The target was the UPF0102 protein PSPTO_4420 from Pseudomonas syringae pv. tomato.

Target sequence: MIPRSTRQQAGREAEAFALQFLQQQGLRLIEQNWLCKRGELDLVMLDGDTVVFVEVRYRRHCGWGGAVESVDFRKQGKLVTAAQLFLQQVSCWADYPCRFDVIAIEGSPGSFDGSTVPLNWIKSAFDS

Starting nanobody, numbered sequentially along the chain: ELQLVESGGGLVQAGGSLTVSCAASGFTFSDYLMHWSRQAPGKERELVATIRSDGSTNYADTVKGRFTISRDNAKNTLYLQMNSLKPEDTAMYYCARRDRLKITGNYWGQGTQVTVSG

Backbone model:
Amino acid sequence: MIPRSTRQQAGREAEAFALQFLQQQGLRLIEQNWLCKRGELDLVMLDGDTVVFVEVRYRRHCGWGGAVESVDFRKQGKLVTAAQLFLQQVSCWADYPCRFDVIAIEGSPGSFDGSTVPLNWIKSAFDS
Amino acid sequence: ELQLVESGGGLVQAGGSLTVSCAASGFTFSDYLMHWSRQAPGKERELVATIRSDGSTNYADTVKGRFTISRDNAKNTLYLQMNSLKPEDTAMYYCARRDRLKITGNYWGQGTQVTVSG
């Protein structure tokens, strides 16, 4: 059993790895861990002129299905609401084309060094 | 009611040039980022070029140096000048503006067909 503090740190490390990966793919960071009263956006990135809201999902065990890549309906609603609030509050991005992506990271601790790619990037994972 | 109407498409030989345009109405055109996207048969829609309200632009790598996006805010018109056309540029070309009511939604025109023979 992994302590809660160790699991939270693994999640933050997975998010940092996802950010580094996306930056290597040419995306620019707009905002990280943007918090509002209705939810949180993990990464807000710019891919060319498309604003990309990236949900980062981490799972230690990669042997049970692809459920980590899918975002359930309730979570999708929270992400859409948070994205709407982001665009209202940070209005310089309000008219840019947008999409929602998922980065799914599966594997053992220590796989975050980048030598093995333990990551699945699902572009346009859901619509609003 | 918001409308976007593309025109100027047609058949052109490889290496040739063509300008497509988009007449906009129903919103304050000068306030919005506008973009061109294209969709070839059997492929996903691809963002081609953007122009912000301040006139600054950006391009997909596949068209950089060959295509020029521009706008005439007095005429509410968006343009795409396409030079050095290749058969790979064959697609339906759409002008678009984001739908502020939906995160991933856009207002699209009907599109104008560009066919590059060659």
């Amino acid at each position: 059993m992994i302590p809660r503090s160790t699991r939270q740190q693994a999640g933050r490390e997975a998010e940092a790895f996802a950010l580094q990966f996306l930056q290597q793919q040419g995306l620019r960071l707009i905002e990280q861990n943007w918090l509002c009263k209705r939810g949180e956006l993990d990464l807000v990135m710019l891919d060319g002129d498309t604003v990309v809201f990236v949900e980062v999902r981490y799972r230690r065990h990669c042997g049970w299905g692809g459920a980590v890549e899918s975002v359930d309906f309730r979570k999708q609603g929270k992400l859409v609401t948070a994205a709407q609030l982001f665009l209202q509050q940070v209005s310089c991005w309000a008219d840019y084309p947008c999409r929602f992506d998922v980065i799914a990271i599966e594997g053992s601790p220590g796989s975050f060094d980048g030598s093995t790619v333990p990551l699945n990037w699902i572009k346009s994972a859901f619509d609003s | 009611e918001l409308q976007l109407v593309e025109s100027g498409g047609g058949l052109v030989q490889a290496g040739g040039s063509l300008t497509v345009s988009c007449a906009a109405s129903g919103f304050t055109f000068s306030d919005y980022l506008m973009h061109w996207s294209r969709q070839a048969p059997g492929k996903e829609r691809e963002l081609v070029a953007t122009i912000r309200s301040d006139g600054s632009t950006n391009y997909a790598d596949t068209v950089k140096g060959r295509f020029t996006i521009s706008r005439d805010n007095a005429k509410n018109t968006l343009y795409l000048q396409m030079n050095s056309l290749k058969p790979e540029d064959t697609a339906m070309y759409y002008c678009a503006r984001r739908d502020r009511l939906k995160i991933t939604g856009n207002y699209w025109g009907q599109g104008t067909q560009v066919t590059v023979s060659g």

All structures were predicted, and each effect came from comparing computed interfaces rather than from measurement.

## Step 1: Thr104→Leu

Predicted affinity after Thr104→Leu stood far below that of the starting design. In the binder's CDR3, Thr104 had rested against the target's Arg99 and Phe100 and formed hydrogen bonds with its Ser128. The variant could not be placed reliably on the target. Leucine has no hydroxyl, so lost hydrogen bonding may have mattered in this setting. The starting design remained the current lead.

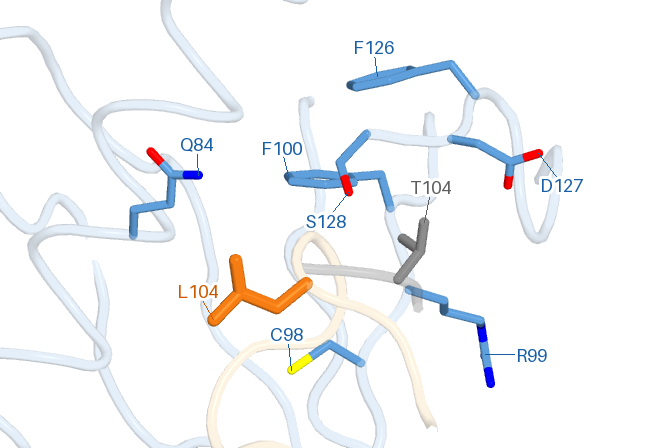
Thr104→Leu laid onto the earlier pose, with the old side chain gray, the new one orange and target residues, including Arg99, Phe100 and Ser128, blue. Dashes in these pictures mark polar contacts in a single prediction; the text follows the consensus of the predictions, so the two can differ.

## Step 2: Arg98→Leu

Variant Arg98→Leu behaved in the model as a severely compromised binder. Arg98, in CDR3, had hydrogen-bonded to the backbone of target Ala94 and Tyr96 while lying along Asp95, Tyr96 and Pro97 in the same loop. A leucine side chain cannot donate such bonds, which probably explains why no convincing complex emerged.

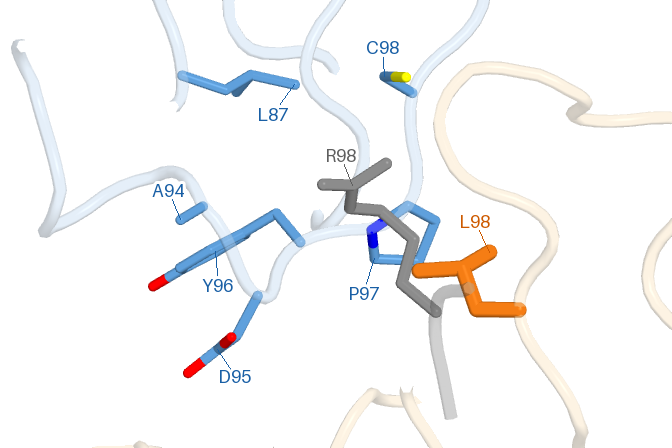
Arg98→Leu beside target Ala94, Asp95, Tyr96 and Pro97.

## Step 3: Arg100→Gly

Introduced into CDR3, Arg100→Gly was a major setback for predicted binding. The arginine had formed a salt bridge with target Asp95, and the variant's position on the target was uncertain. Glycine removes the positive charge and also loosens the backbone, so either effect could have contributed.

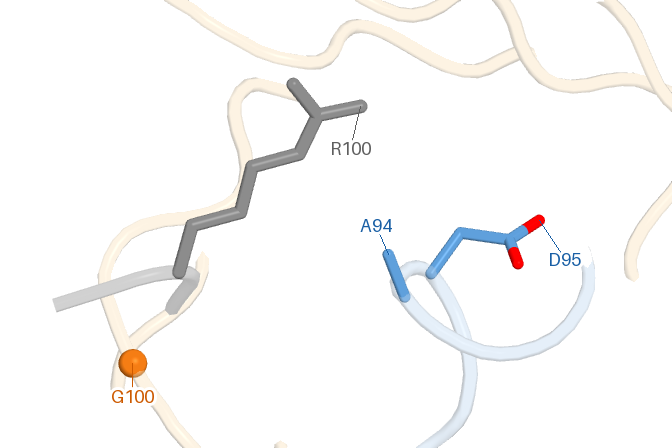
Arg100→Gly near target Ala94 and Asp95.

## Step 4: His35→Trp

The His35→Trp variant was predicted to bind more readily than the current lead. Both side chains at this CDR1 position touched target Pro97, but the larger indole plausibly gave the proline ring a broader surface to lie on. CDR3 adjusted too: binder Thr104 gained contact with target Val80 and lost it with Arg99, while binder Ile103 gave up its packing and backbone hydrogen bond with target Ser128. Trp35 was carried forward.

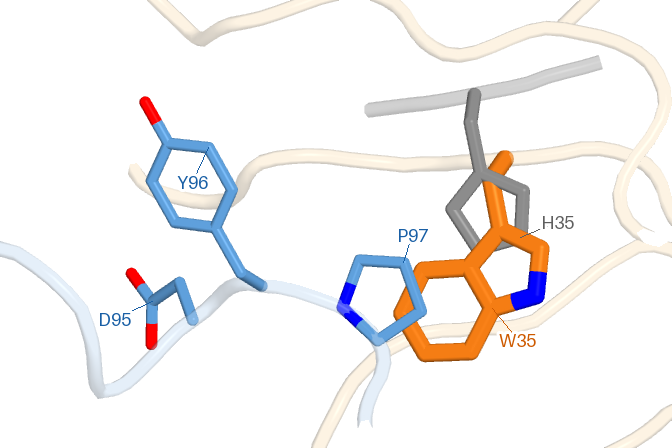
His35→Trp with target Asp95, Tyr96 and Pro97.

## Step 5: Ile103→Phe

Under Ile103→Phe, computed affinity held about steady. The CDR3 isoleucine had leaned on Ala83, Gln84 and Leu87 of a target helix, whereas phenylalanine reached only Gln84. Meanwhile, binder Thr104 left target Val80, met Cys98 and Phe100, and gained a hydrogen bond to Ser128. These gains and losses may have cancelled out, and the current lead kept Ile103.

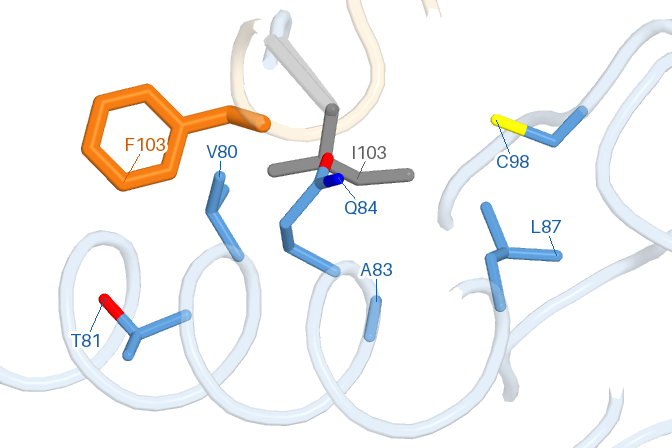
Ile103→Phe beside target residues including Ala83, Gln84 and Leu87.

## Step 6: Asn58→His + Thr104→Leu

With Asn58→His + Thr104→Leu installed, the nanobody was expected to be a superior binder. In CDR2, His58 preserved asparagine's contact with target Asp49 and extended to Gly48. In CDR3, Leu104 still touched target Val80 and Ser128 and added Phe100, a suitable partner for a nonpolar side chain. Its backbone hydrogen bond moved from target Ser128 to Gln84.

Both changes entered the current lead, and neither could be credited alone. The same leucine had fared very badly in step 1, so its effect apparently depended on Trp35, His58 or both.

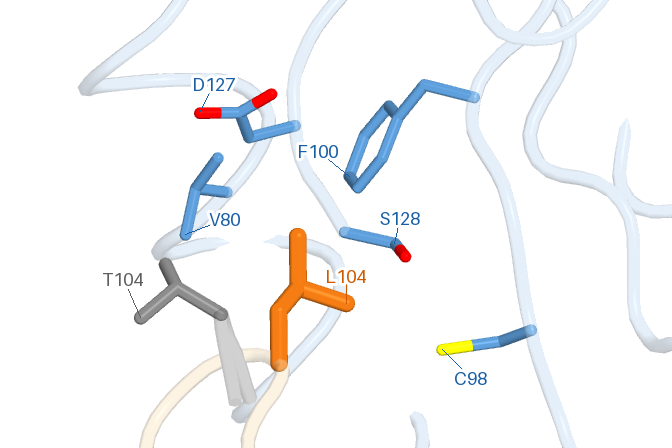
The Thr104→Leu change of this pair, near target Val80, Phe100 and Ser128.

## Step 7: Ser53→Ala

Modelled affinity after Ser53→Ala stood roughly level with that of the current lead. Neither residue at this CDR2 position made lasting contact with the target, so removing the hydroxyl seemed to cost the interface little. The change was not kept.

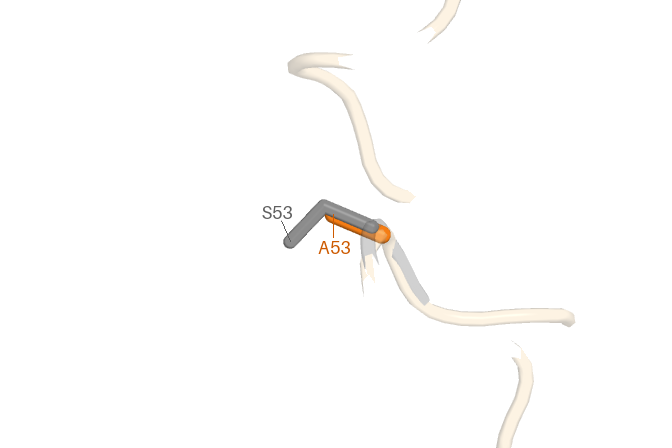
Ser53→Ala, with no target residue close enough to be drawn.

## Step 8: Trp35→Arg

Variant Trp35→Arg was modelled as a much weaker binder. Tryptophan had sat against target Pro97, and with arginine no dependable arrangement of the complex was found. A flexible, charged side chain was probably a poor substitute for a flat ring beside the nonpolar proline.

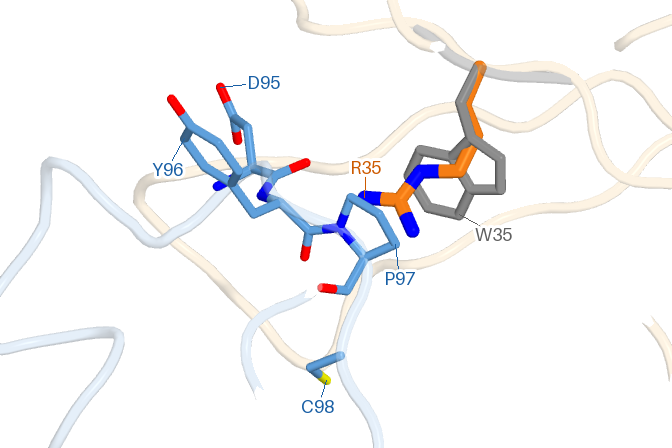
Trp35→Arg laid onto the earlier pose, near target Tyr96, Pro97 and Cys98.

## Step 9: Lys102→Arg

Made in CDR3, Lys102→Arg was an essentially neutral change for predicted binding. Lysine had only grazed target Gln84, and arginine did the same. Exchanging one positive side chain for another at the rim of the interface apparently offered nothing new, and Lys102 stayed.

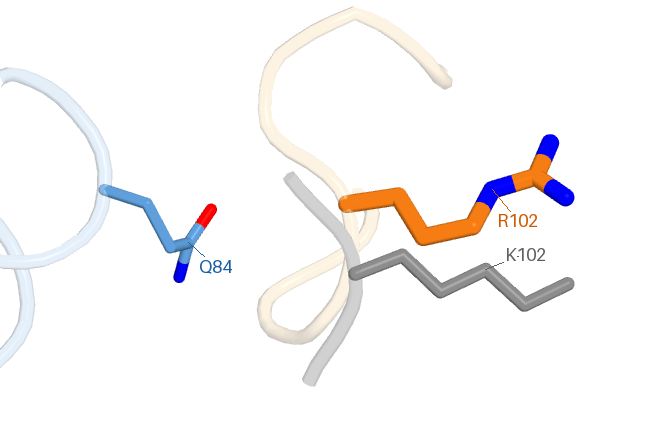
Lys102→Arg next to target Gln84.

## Step 10: Leu33→Val + Leu104→Thr

The Leu33→Val + Leu104→Thr variant was predicted to associate far less readily than the current lead. Leu33, in CDR1, had contacted target Asp95 and Tyr96, while binder Leu104 had covered target Val80, Phe100 and Ser128. The variant had no well-defined placement. Shortening both side chains may have loosened separate parts of the interface at once, although this step could not apportion the loss.

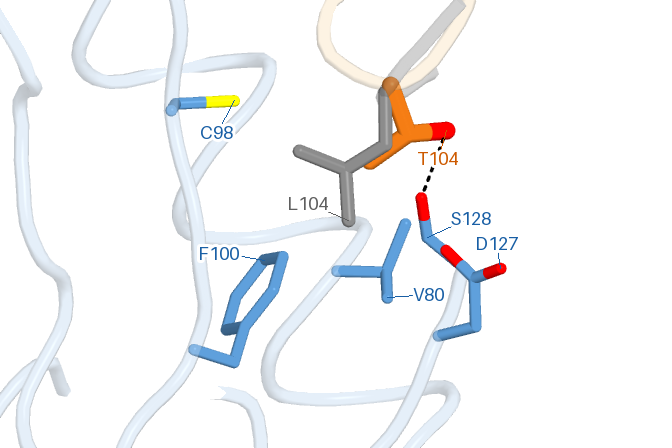
The Leu104→Thr change of this pair, with target Val80, Phe100 and Ser128.

## Step 11: Trp35→Met

Under Trp35→Met, predicted affinity fell sharply, and the model no longer settled on a bound arrangement. Methionine is nonpolar, so hydrophobicity alone seemed insufficient to replace tryptophan against target Pro97. Together with the arginine result and the earlier gain over histidine, this suggested a preference for a large aromatic face.

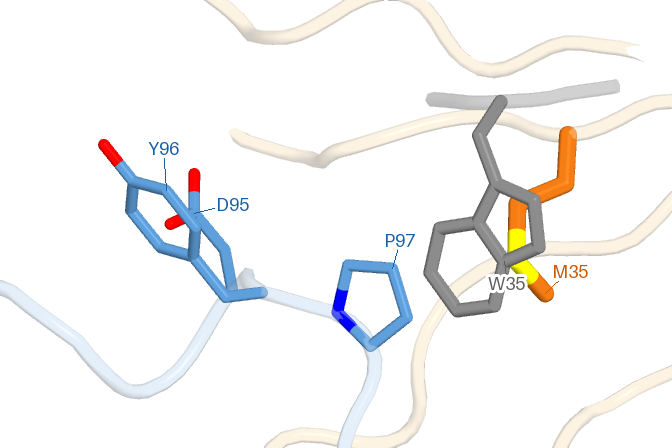
Trp35→Met beside target Asp95, Tyr96 and Pro97.

## Step 12: Arg98→Gly

With Arg98→Gly in place, the nanobody was expected to be a far inferior binder. In the current lead, Arg98 still hydrogen-bonded to the backbone of target Ala94 and Tyr96 and lay against Asp95 and Tyr96. Glycine left no side chain for either job and yielded no trustworthy complex. Since leucine had also done badly here, arginine's reach and hydrogen-bonding tip probably mattered more than bulk alone.

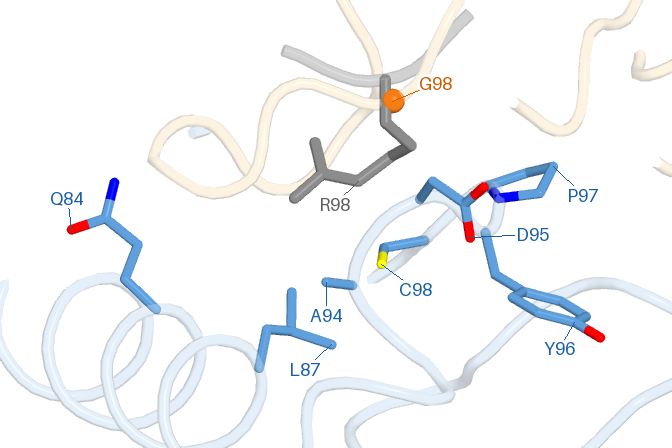
Arg98→Gly with target residues including Ala94, Asp95 and Tyr96.

## Step 13: Trp35→His + Leu104→Thr

Computed affinity after Trp35→His + Leu104→Thr stood far below that of the current lead. These reversions removed the indole from target Pro97 and the leucine from target Val80, Phe100 and Ser128, leaving the binding geometry unresolved. Only His58 now distinguished the variant from the starting design, so that residue appeared unable to sustain the gains by itself.

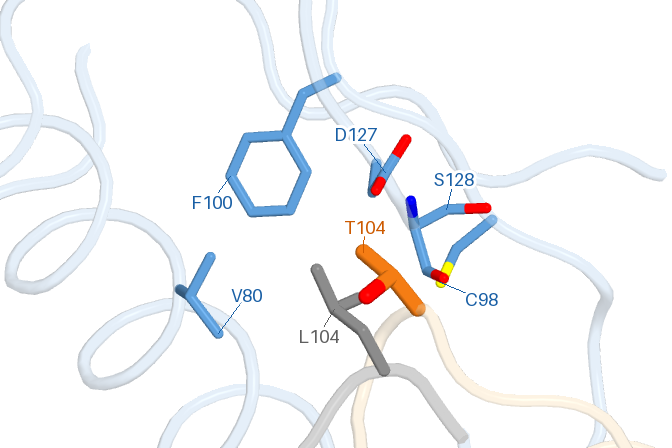
The Leu104→Thr change of this pair laid onto the earlier pose, near target Val80, Phe100 and Ser128.

## Step 14: Ser56→Gly

Variant Ser56→Gly behaved in the prediction as an improved binder. Neither residue at this CDR2 position touched the target consistently, so direct contacts did not explain the gain. Elsewhere, binder Leu33 reached target Pro97, and binder Arg52 settled against target Asp49 and Tyr96 while losing its hydrogen bond to the latter. Binder Ile103 lost a backbone hydrogen bond to target Gln84. Glycine's conformational freedom may have let CDR2 sit differently, and Gly56 joined the current lead.

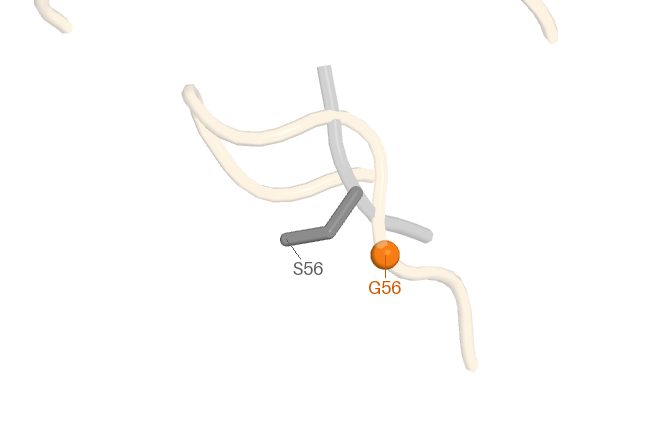
Ser56→Gly, with no target residue near enough to be shown.

## Step 15: Leu33→Val

Introduced alone, Leu33→Val was a setback for predicted binding. Leucine had spanned target Asp95, Tyr96 and Pro97, whereas valine missed Pro97, presumably because it is shorter. The loss was milder than in step 10, hinting that Leu104→Thr had added to the damage there, although that variant also lacked Gly56.

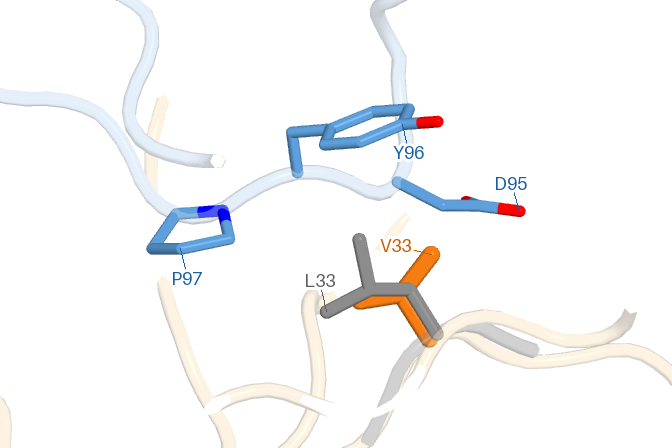
Leu33→Val beside target Asp95, Tyr96 and Pro97.

## Step 16: Leu33→Asn

The Leu33→Asn variant was predicted to bind less readily than the current lead. Asparagine retained contact with target Asp95 but lost Tyr96 and Pro97, and a new contact between binder Thr50 and target Pro97 did not make up the difference. Asparagine resembles leucine in shape, so its polar amide was probably a poorer match for those rings. Leu33 was retained.

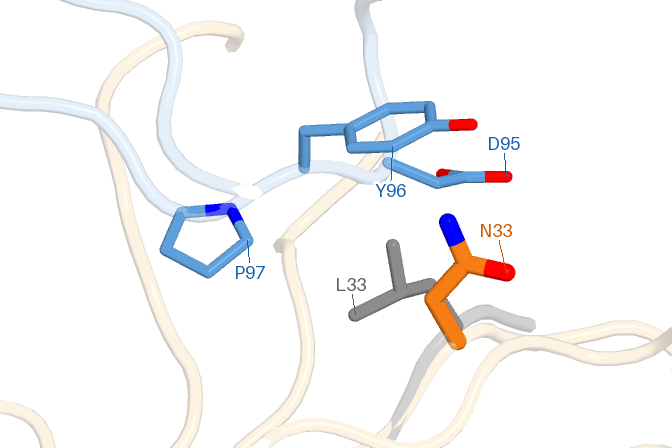
Leu33→Asn with target Asp95, Tyr96 and Pro97.

## The resulting design

The best design overall came from step 14 and carried His35→Trp + Ser56→Gly + Asn58→His + Thr104→Leu. Its predicted binding was far better than that of the starting nanobody, and its interface was modelled with confidence.

Final sequence: ELQLVESGGGLVQAGGSLTVSCAASGFTFSDYLMWWSRQAPGKERELVATIRSDGGTHYADTVKGRFTISRDNAKNTLYLQMNSLKPEDTAMYYCARRDRLKILGNYWGQGTQVTVSG

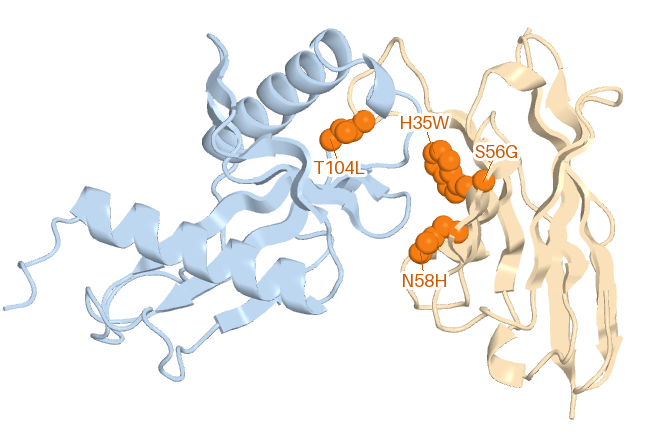
The whole final complex, with the target pale blue, the binder pale orange and the side chains that differ from the start as orange spheres.

## What the predictions favored

The predictions favored a binder that gripped the target loop from Ala94 to Pro97 with both polar and nonpolar groups. On the polar side, binder Arg98 hydrogen-bonded to the loop's backbone, and Arg100 paired with its Asp95. On the nonpolar side, the preferred binder residues were a large aromatic at position 35, against target Pro97, and a leucine at position 33, spanning target Asp95 to Pro97. Binder Tyr32 and framework Leu47 also touched this loop but were never varied.

Around target Asp49, the best design supplied a hydrogen bond from Thr50, a salt bridge from Arg52 and packing from His58, with glycine preferred to serine at binder position 56. Binder Leu104 met target Phe100 and Ser128, though this nonpolar side chain was favored only in designs that also had Trp35 and His58. The changes tried at binder positions 53, 102 and 103 made little difference.

The predictions argued against removing Arg98 or Arg100 from the binder, replacing Trp35 with a flexible side chain, or making Leu33 shorter or polar.